# Substitutions in a minibinder against an RlpA-like protein

The starting design was an 83-residue minibinder that laid its first strand alongside a strand of its target, the RlpA-like protein double-psi beta-barrel domain-containing protein from Steinernema hermaphroditum. All structures and binding outcomes here were computed, and none was measured.

Target sequence: MLRFFLLFSFLLSSTYGGEVTFGKPIKGHFTWFSEIGRGACGSKINANEEKFVAAPGYYWKSGNFSHDPICHHVCVEIRYKGHTLSVPVKDQCATCHKNHFDLSIPAFKSLEPVLDFVDAKNAVFIFKRCYLKDD

Starting binder sequence: MKLFKEVEGGKLIGRERISVWVDGKFYQIPIRIYRKNDKIINTVQVADPDYKRPEELARLILELLERNASQEEIAERVEEFLQ

Computed backbone of the complex, before any changes:
């Protein structure tokens, strides 16, 4: 059984740079972070005070950074332990795998109030358009 | 001692990163913060092949963190290094 898993991984190794697919659930996990400087979408953001998400680099088209469509009116709806939160994409997590989303501290706390849980598992992520007034 | 690995026996208590723009290129340098024996230990991952002189950059970042440099100073110094 484990050997078949490795074979499937090898056969899929040629895929990279996934598109943002709206409405499709992604099973995964989330962490929290703080940030020094200016995020991948070009704005100065405060991960200690603002609610937003750093999405995996997998979803960026190569070299686009702040011009990538993922930086424009894209939100992630996060479902975790019966809670739901929707936050805008404002940064990239270059070290995150495609099912690992990195949340600002207030966003993380809205879903999991104990920061000692650095890594919150068994969440679902859904890309959606942001509502301008509410996001 | 190790710039790019987990702190053995330490508890991960923080995830930070430096995100800077130099000449239109985006750099992201992850920092992991551990507690071990009531001490705070900062680690930094500067292993991306796009980073020139990664050991010098890592040392700069760790020195700035140890003396509690402001976020503005850290970003400016890293930007300057990468130019």
């Amino acid at each position: 059984m484990l050997r078949f898993f490795l074979l499937f991984s090898f056969l899929l190794s040629s895929t990279y740079g996934g598109e943002v697919t709206f409405g499709k659930p992604i099973k995964g996990h989330f962490t929290w972070f703080s940030e020094i400087g200016r995020g991948a979408c070009g704005s100065k953001i405060n991960a200690n005070e603002e609610k937003f998400v750093a999405a995996p680099g997998y979803y960026w088209k190569s070299g686009n950074f702040s011009h990538d469509p993922i930086c424009h009116h894209v939100c992630v709806e996060i479902r975790y332990k019966g809670h739901t939160l929707s936050v805008p994409v404002k940064d990239q997590c270059a070290t995150c795998h495609k099912n690992h989303f990195d949340l600002s501290i207030p966003a993380f706390k809205s879903l999991e109030p104990v920061l000692d849980f650095v890594d919150a598992k068994n969440a679902v992520f859904i890309f959606k358009r942001c509502y301008l007034k509410d996001d | 001692m190790k710039l790019f690995k987990e702190v053995e026996g330490g508890k991960l208590i923080g995830r930070e990163r430096i995100s800077v723009w130099v000449d239109g290129k985006f750099y992201q340098i992850p920092i992991r913060i551990y507690r071990k024996n009531d001490k705070i230990i900062n680690t930094v991952q500067v292993a991306d092949p796009d980073y020139k002189r990664p050991e010098e950059l890592a040392r700069l970042i760790l020195e700035l963190l140890e003396r509690n440099a402001s976020q503005e100073e850290i970003a400016e110094r890293v930007e300057e290094f990468l130019q």

Binder Arg15, Arg17 and Ser19 made backbone hydrogen bonds along the target stretch from Ser34 to Arg38. Both binder arginines formed salt bridges with target Asp102, and Arg17 also paired with target Asp91. Further along, binder Trp21 and Phe26 rested against target Ala40 and Phe65. The binder's second strand also met the target segment from Gln92 to Thr95, while its second helix leaned on target Ile36.

## The second strand and the patch around target Phe65

The first variant, P30E, replaced a proline in the binder's second strand that lay against target Thr95. Introduced into this binder, it was a predicted improvement for binding and was carried forward. Glu30 hydrogen-bonded to Thr95, and the first strand readjusted: binder Leu12 reached target Val118 and binder Arg17 met target Glu35 and Cys93, while some contact with target Ile36 was lost. The new bond may have helped, as may removing proline, which fits poorly in strands.

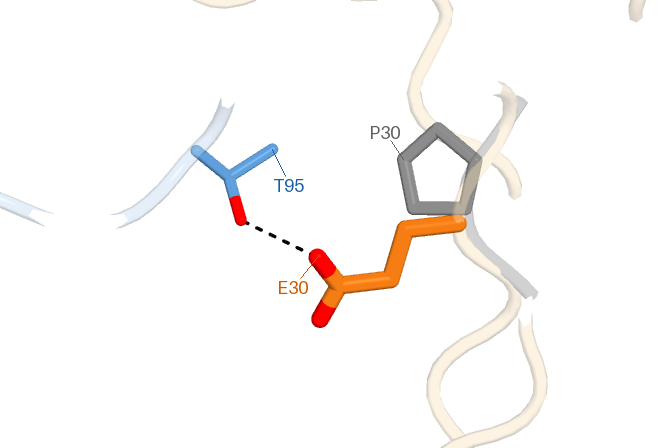
P30E beside target Thr95, with the old side chain in gray, the new one in orange and the target in blue. Each close-up shows one of several predicted models, with close polar atoms joined by dashes; the text goes by what most predictions agree on, which may be fewer bonds.

W21R removed a binder tryptophan that lay against target Arg38, Ala40 and Phe65 and hydrogen-bonded to the target backbone at Arg38 and Gly39. The computed outcome was a large loss of binding. Arg21 only grazed target Gly39 and Ala40. A flexible, charged chain probably could not replace the broad ring, particularly near the target's own arginine.

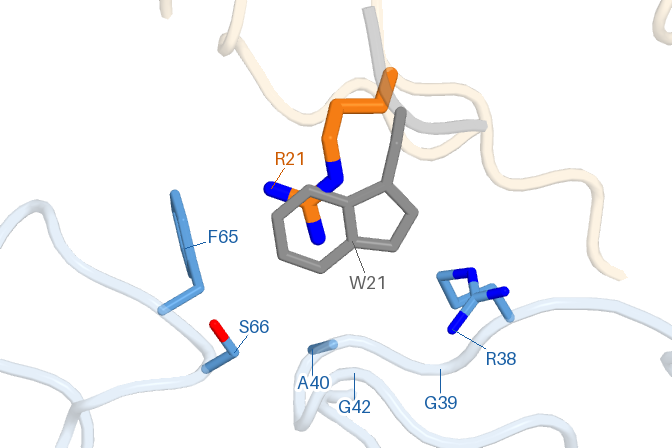
W21R with target Arg38, Gly39, Ala40 and Phe65.

F26Y added a hydroxyl to the binder ring covering target Gly39, Ala40 and Phe65. Between this variant and the best design so far, neither was predicted to bind better, so Phe26 stayed. Tyr26 kept the same packing and added a hydrogen bond to target Asp91, which perhaps only repaid the cost of taking those polar groups out of water.

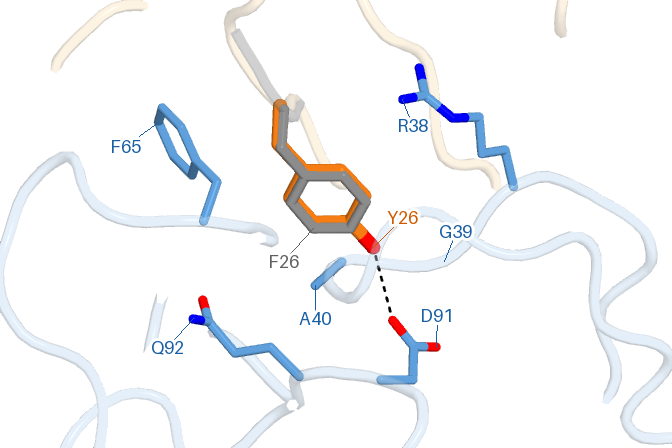
F26Y with target Gly39, Ala40, Phe65 and Asp91.

K25Y changed a binder lysine that just brushed target Phe65. Predicted affinity was much lower than for the best design so far. The variant could not be placed reliably on the target, and the lysine's faint contact did not explain so large an effect.

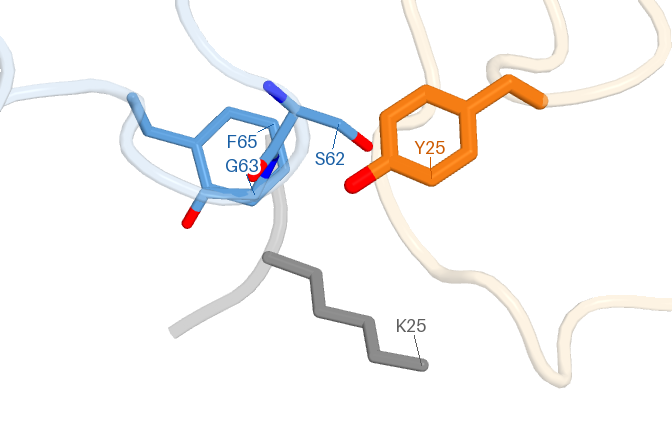
K25Y laid onto the earlier design's pose, near target Ser62, Gly63 and Phe65.

## Polar contacts at target Glu35 and Ala94

S19Y replaced a small first-strand binder residue that hydrogen-bonded to target Glu35. The substitution was a major setback for modelled binding. No dependable bound arrangement emerged. Tyrosine may have been too bulky for a place where the binder and target strands ran close together.

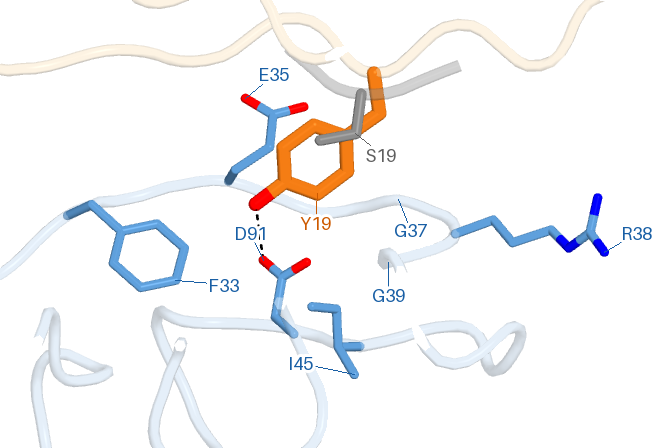
S19Y among target Phe33, Glu35, Arg38 and Asp91.

Q28M exchanged a binder glutamine that hydrogen-bonded to the backbone of target Gln92 and Ala94. The predicted result was a loss of binding. Met28 lay against target Cys93, Ala94 and Thr95 without those bonds, and hydrogen bonding also thinned at target Glu35 and Ile36, although binder Arg17 gained a salt bridge to Glu35. Nonpolar contact apparently did not compensate for leaving the target backbone without a polar partner.

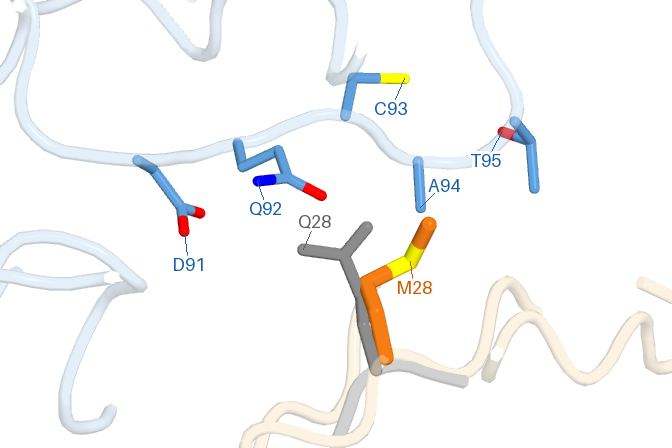
Q28M along the target segment from Asp91 to Thr95.

## The margins of the interface

L12F enlarged the binder leucine resting on target Val118. Of the two designs, the best so far was predicted to be the better binder by a wide margin. Phe12 still touched Val118, but binder Arg15 no longer did. The rigid ring may have crowded this corner, though the contact change was small for such a drop.

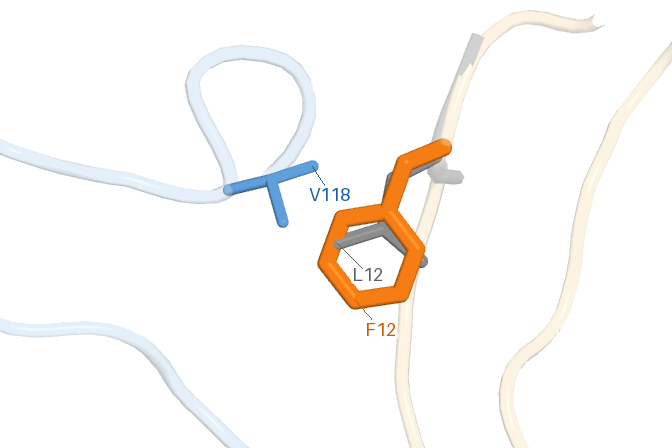
L12F beside target Val118.

E16R reversed the charge of a binder residue in glancing contact with target Ser34. Computed affinity was similar to that of the best design so far, and Glu16 was retained. Arg16 also only skimmed Ser34, suggesting that charge mattered little here.

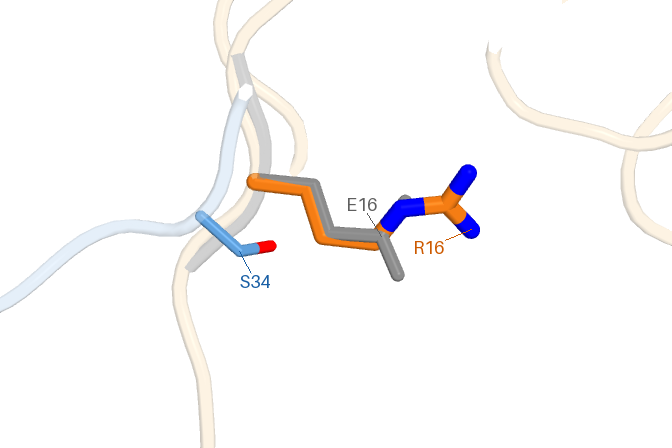
E16R beside target Ser34.

I29F altered a second-strand binder residue with no lasting target contact. In this binder it was a predicted improvement, and it joined Glu30 in the best design so far. Phe29 made no lasting target contact either, so the interface did not explain the gain. One possibility is that the larger ring steadied the binder's own fold.

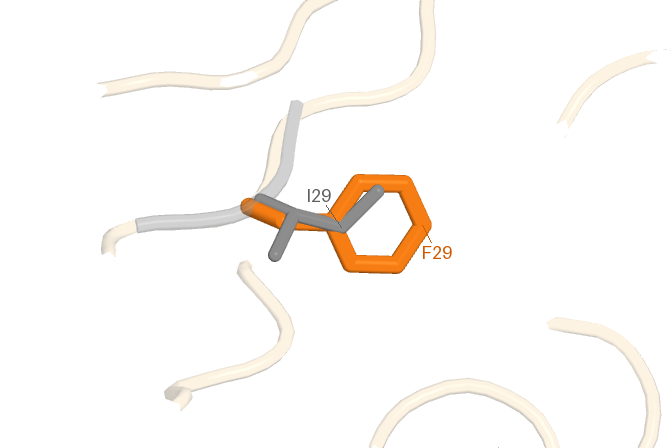
I29F, with no target residue close enough to be drawn.

## Around target Asp102 and Thr95

R15L removed a binder arginine that formed a salt bridge with target Asp102, hydrogen-bonded to target Thr31 and the Trp32 backbone, and lay across target Thr31, Phe33 and Val118. The modelled outcome was a loss of binding. Leu15 kept the backbone bond to target Ser34 and contact with Thr31 and Phe33, but none of the polar side-chain links. Binder Arg17 also lost its salt bridge to target Asp91. Leucine seemingly imitated the arginine's hydrocarbon stem but could not replace its charged tip.

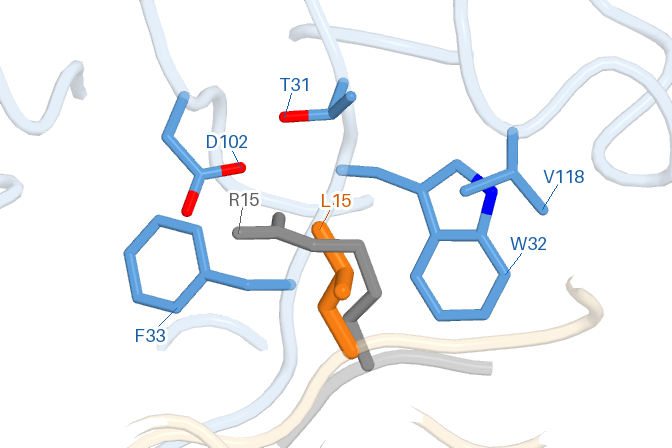
R15L with target Thr31, Trp32, Phe33, Asp102 and Val118.

Q45T shortened a residue in the binder's third strand that leaned on target Thr95. Neither the variant nor the best design so far was the clearly better predicted binder, and Gln45 stayed. Thr45 scarcely reached Thr95 and the binder shifted on the target, which suggested that this contact was dispensable.

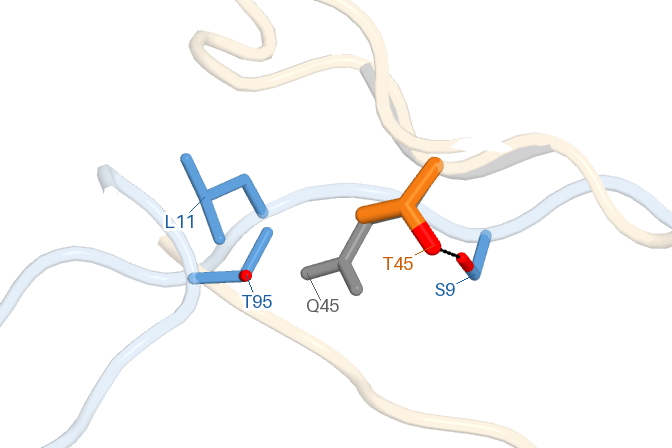
Q45T with target Ser9, Leu11 and Thr95, the old binder laid onto the new pose.

R17Q neutralized the binder arginine that paired with target Asp91 and Asp102 and touched target Phe33, Glu35 and Cys93. Expected affinity was about the same, so the substitution was not kept. Gln17 lost the salt bridges and the Cys93 contact, but still met Phe33 and Glu35 and held the backbone bond to target Ser34. Binder Glu30 also settled against target Thr95. The salt bridges may have added little overall, since burying charges carries its own cost.

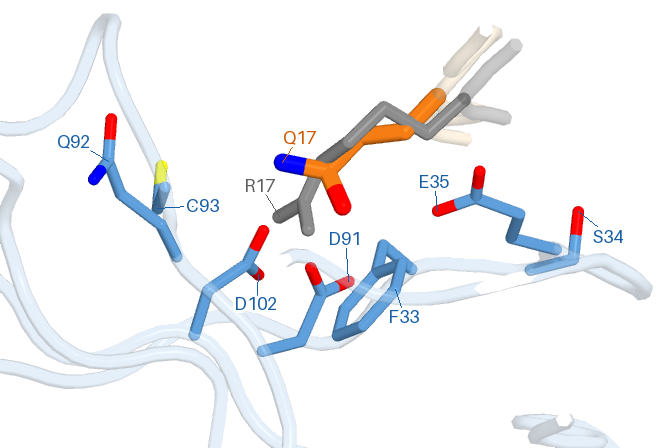
R17Q with target Phe33, Glu35, Asp91 and Asp102.

R15G deleted the binder side chain that linked target Thr31, Trp32, Phe33, Asp102 and Val118. It was a setback for predicted binding. Gly15 retained only the backbone bond to target Ser34, and the binder moved on the target. Strand pairing alone apparently could not do the arginine's work.

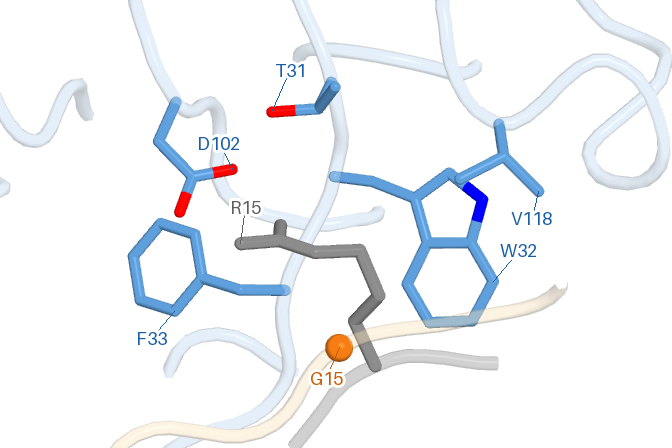
R15G with target Thr31, Trp32, Phe33, Asp102 and Val118.

## The flanks at target Val118 and Ala94

L12K put a charge in place of the binder leucine against target Val118. The computed outcome was weaker binding. Lys12 still touched Val118, as phenylalanine had, so contact alone was not enough. Together these variants suggested a preference for a moderately sized aliphatic side chain beside the valine.

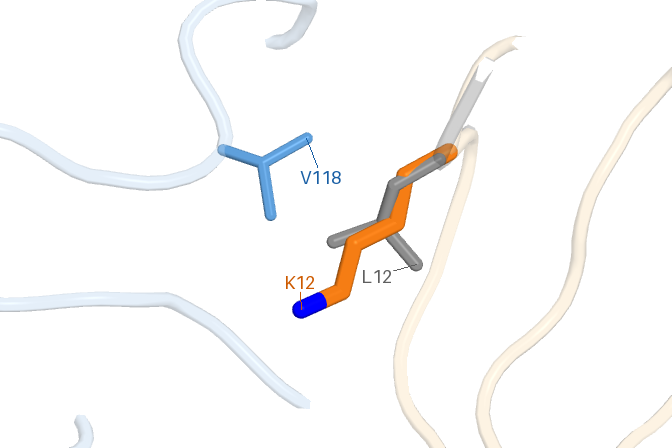
L12K beside target Val118.

Q28E swapped an acid for the binder amide bonded to the backbone of target Gln92 and Ala94. Between this variant and the best design so far, the prediction favored neither, and Gln28 remained. Glu28 rested on target Cys93 and Ala94 and kept a hydrogen bond to the Ala94 backbone. That polar link may be why glutamate was tolerated where methionine was not.

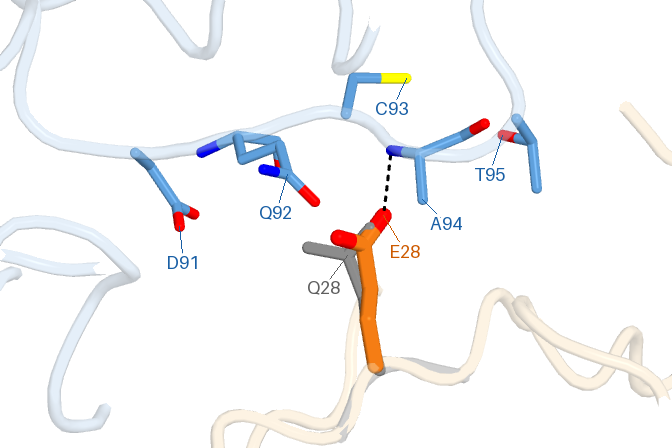
Q28E along the target segment from Asp91 to Thr95.

## The surfaces at target Thr95 and Thr31

E30L replaced the binder glutamate that hydrogen-bonded to target Thr95. Predicted affinity was higher than for the best design so far, and Leu30 was carried forward with Phe29. The leucine nestled against Thr95, and binder Arg15 gained packing against target Trp32. The glutamate's hydrogen bond thus appeared unnecessary. Both replacements for the original proline restored a backbone NH to the strand, and leucine may additionally have suited the threonine's methyl group.

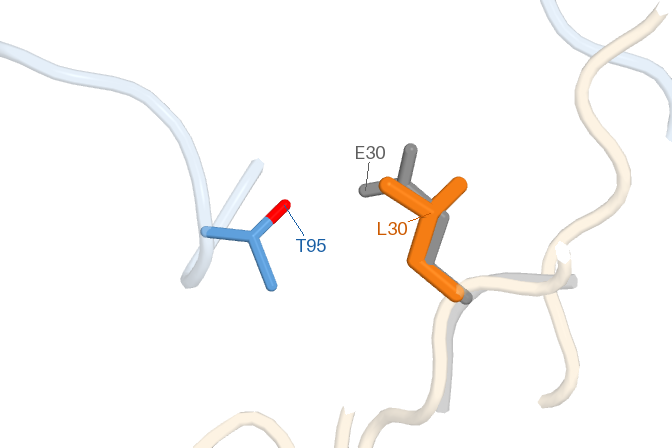
E30L beside target Thr95.

R15H exchanged the binder arginine that now lay over target Thr31, Trp32, Phe33 and Val118 while pairing with target Asp102. Introduced into this design, it was a predicted setback. His15 still touched Thr31 and Phe33 and bonded to the target backbone at Trp32 and Ser34, but lost the salt bridge, the Thr31 hydrogen bond and the packing on Trp32 and Val118. Histidine, shorter and mostly uncharged, probably could not span this site.

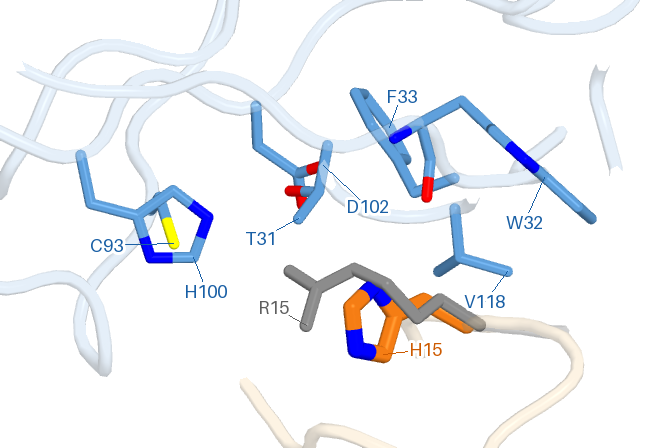
R15H with target Thr31, Trp32, Phe33, Asp102 and Val118.

## The whole interface

The best design overall carried I29F+P30L relative to the start, with position 30 having passed through glutamate. It was predicted to bind far better than the starting design, and its interface was modelled with confidence.

Final binder sequence: MKLFKEVEGGKLIGRERISVWVDGKFYQFLIRIYRKNDKIINTVQVADPDYKRPEELARLILELLERNASQEEIAERVEEFLQ

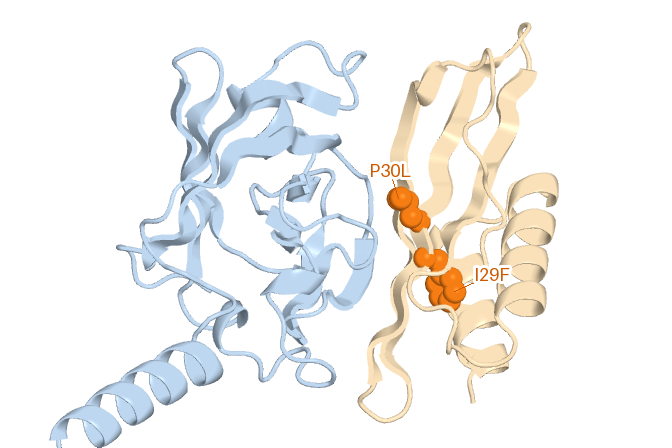
The final complex, with the target in pale blue, the binder in pale orange and the changed side chains, Phe29 and Leu30, as orange spheres.

Against this target, the predictions favored a binder strand paired with the target backbone around Ser34. Along that strand they favored Arg15 reaching target Thr31 and Asp102, a small polar Ser19 beside target Glu35, a broad Trp21 ring on target Arg38, Ala40 and Phe65, and an aliphatic Leu12 against target Val118. On the binder's second strand, they accepted either phenylalanine or tyrosine at 26 and preferred a hydrogen-bonding side chain at 28, phenylalanine at 29 and leucine at 30 against target Thr95. Binder positions 16, 17 and 45 each tolerated the one alternative tried.

The predictions argued against aromatic bulk at binder positions 12 and 19, tyrosine in place of Lys25, positive charge at 12 or 21, methionine at 28, proline at 30, and every tested replacement for Arg15.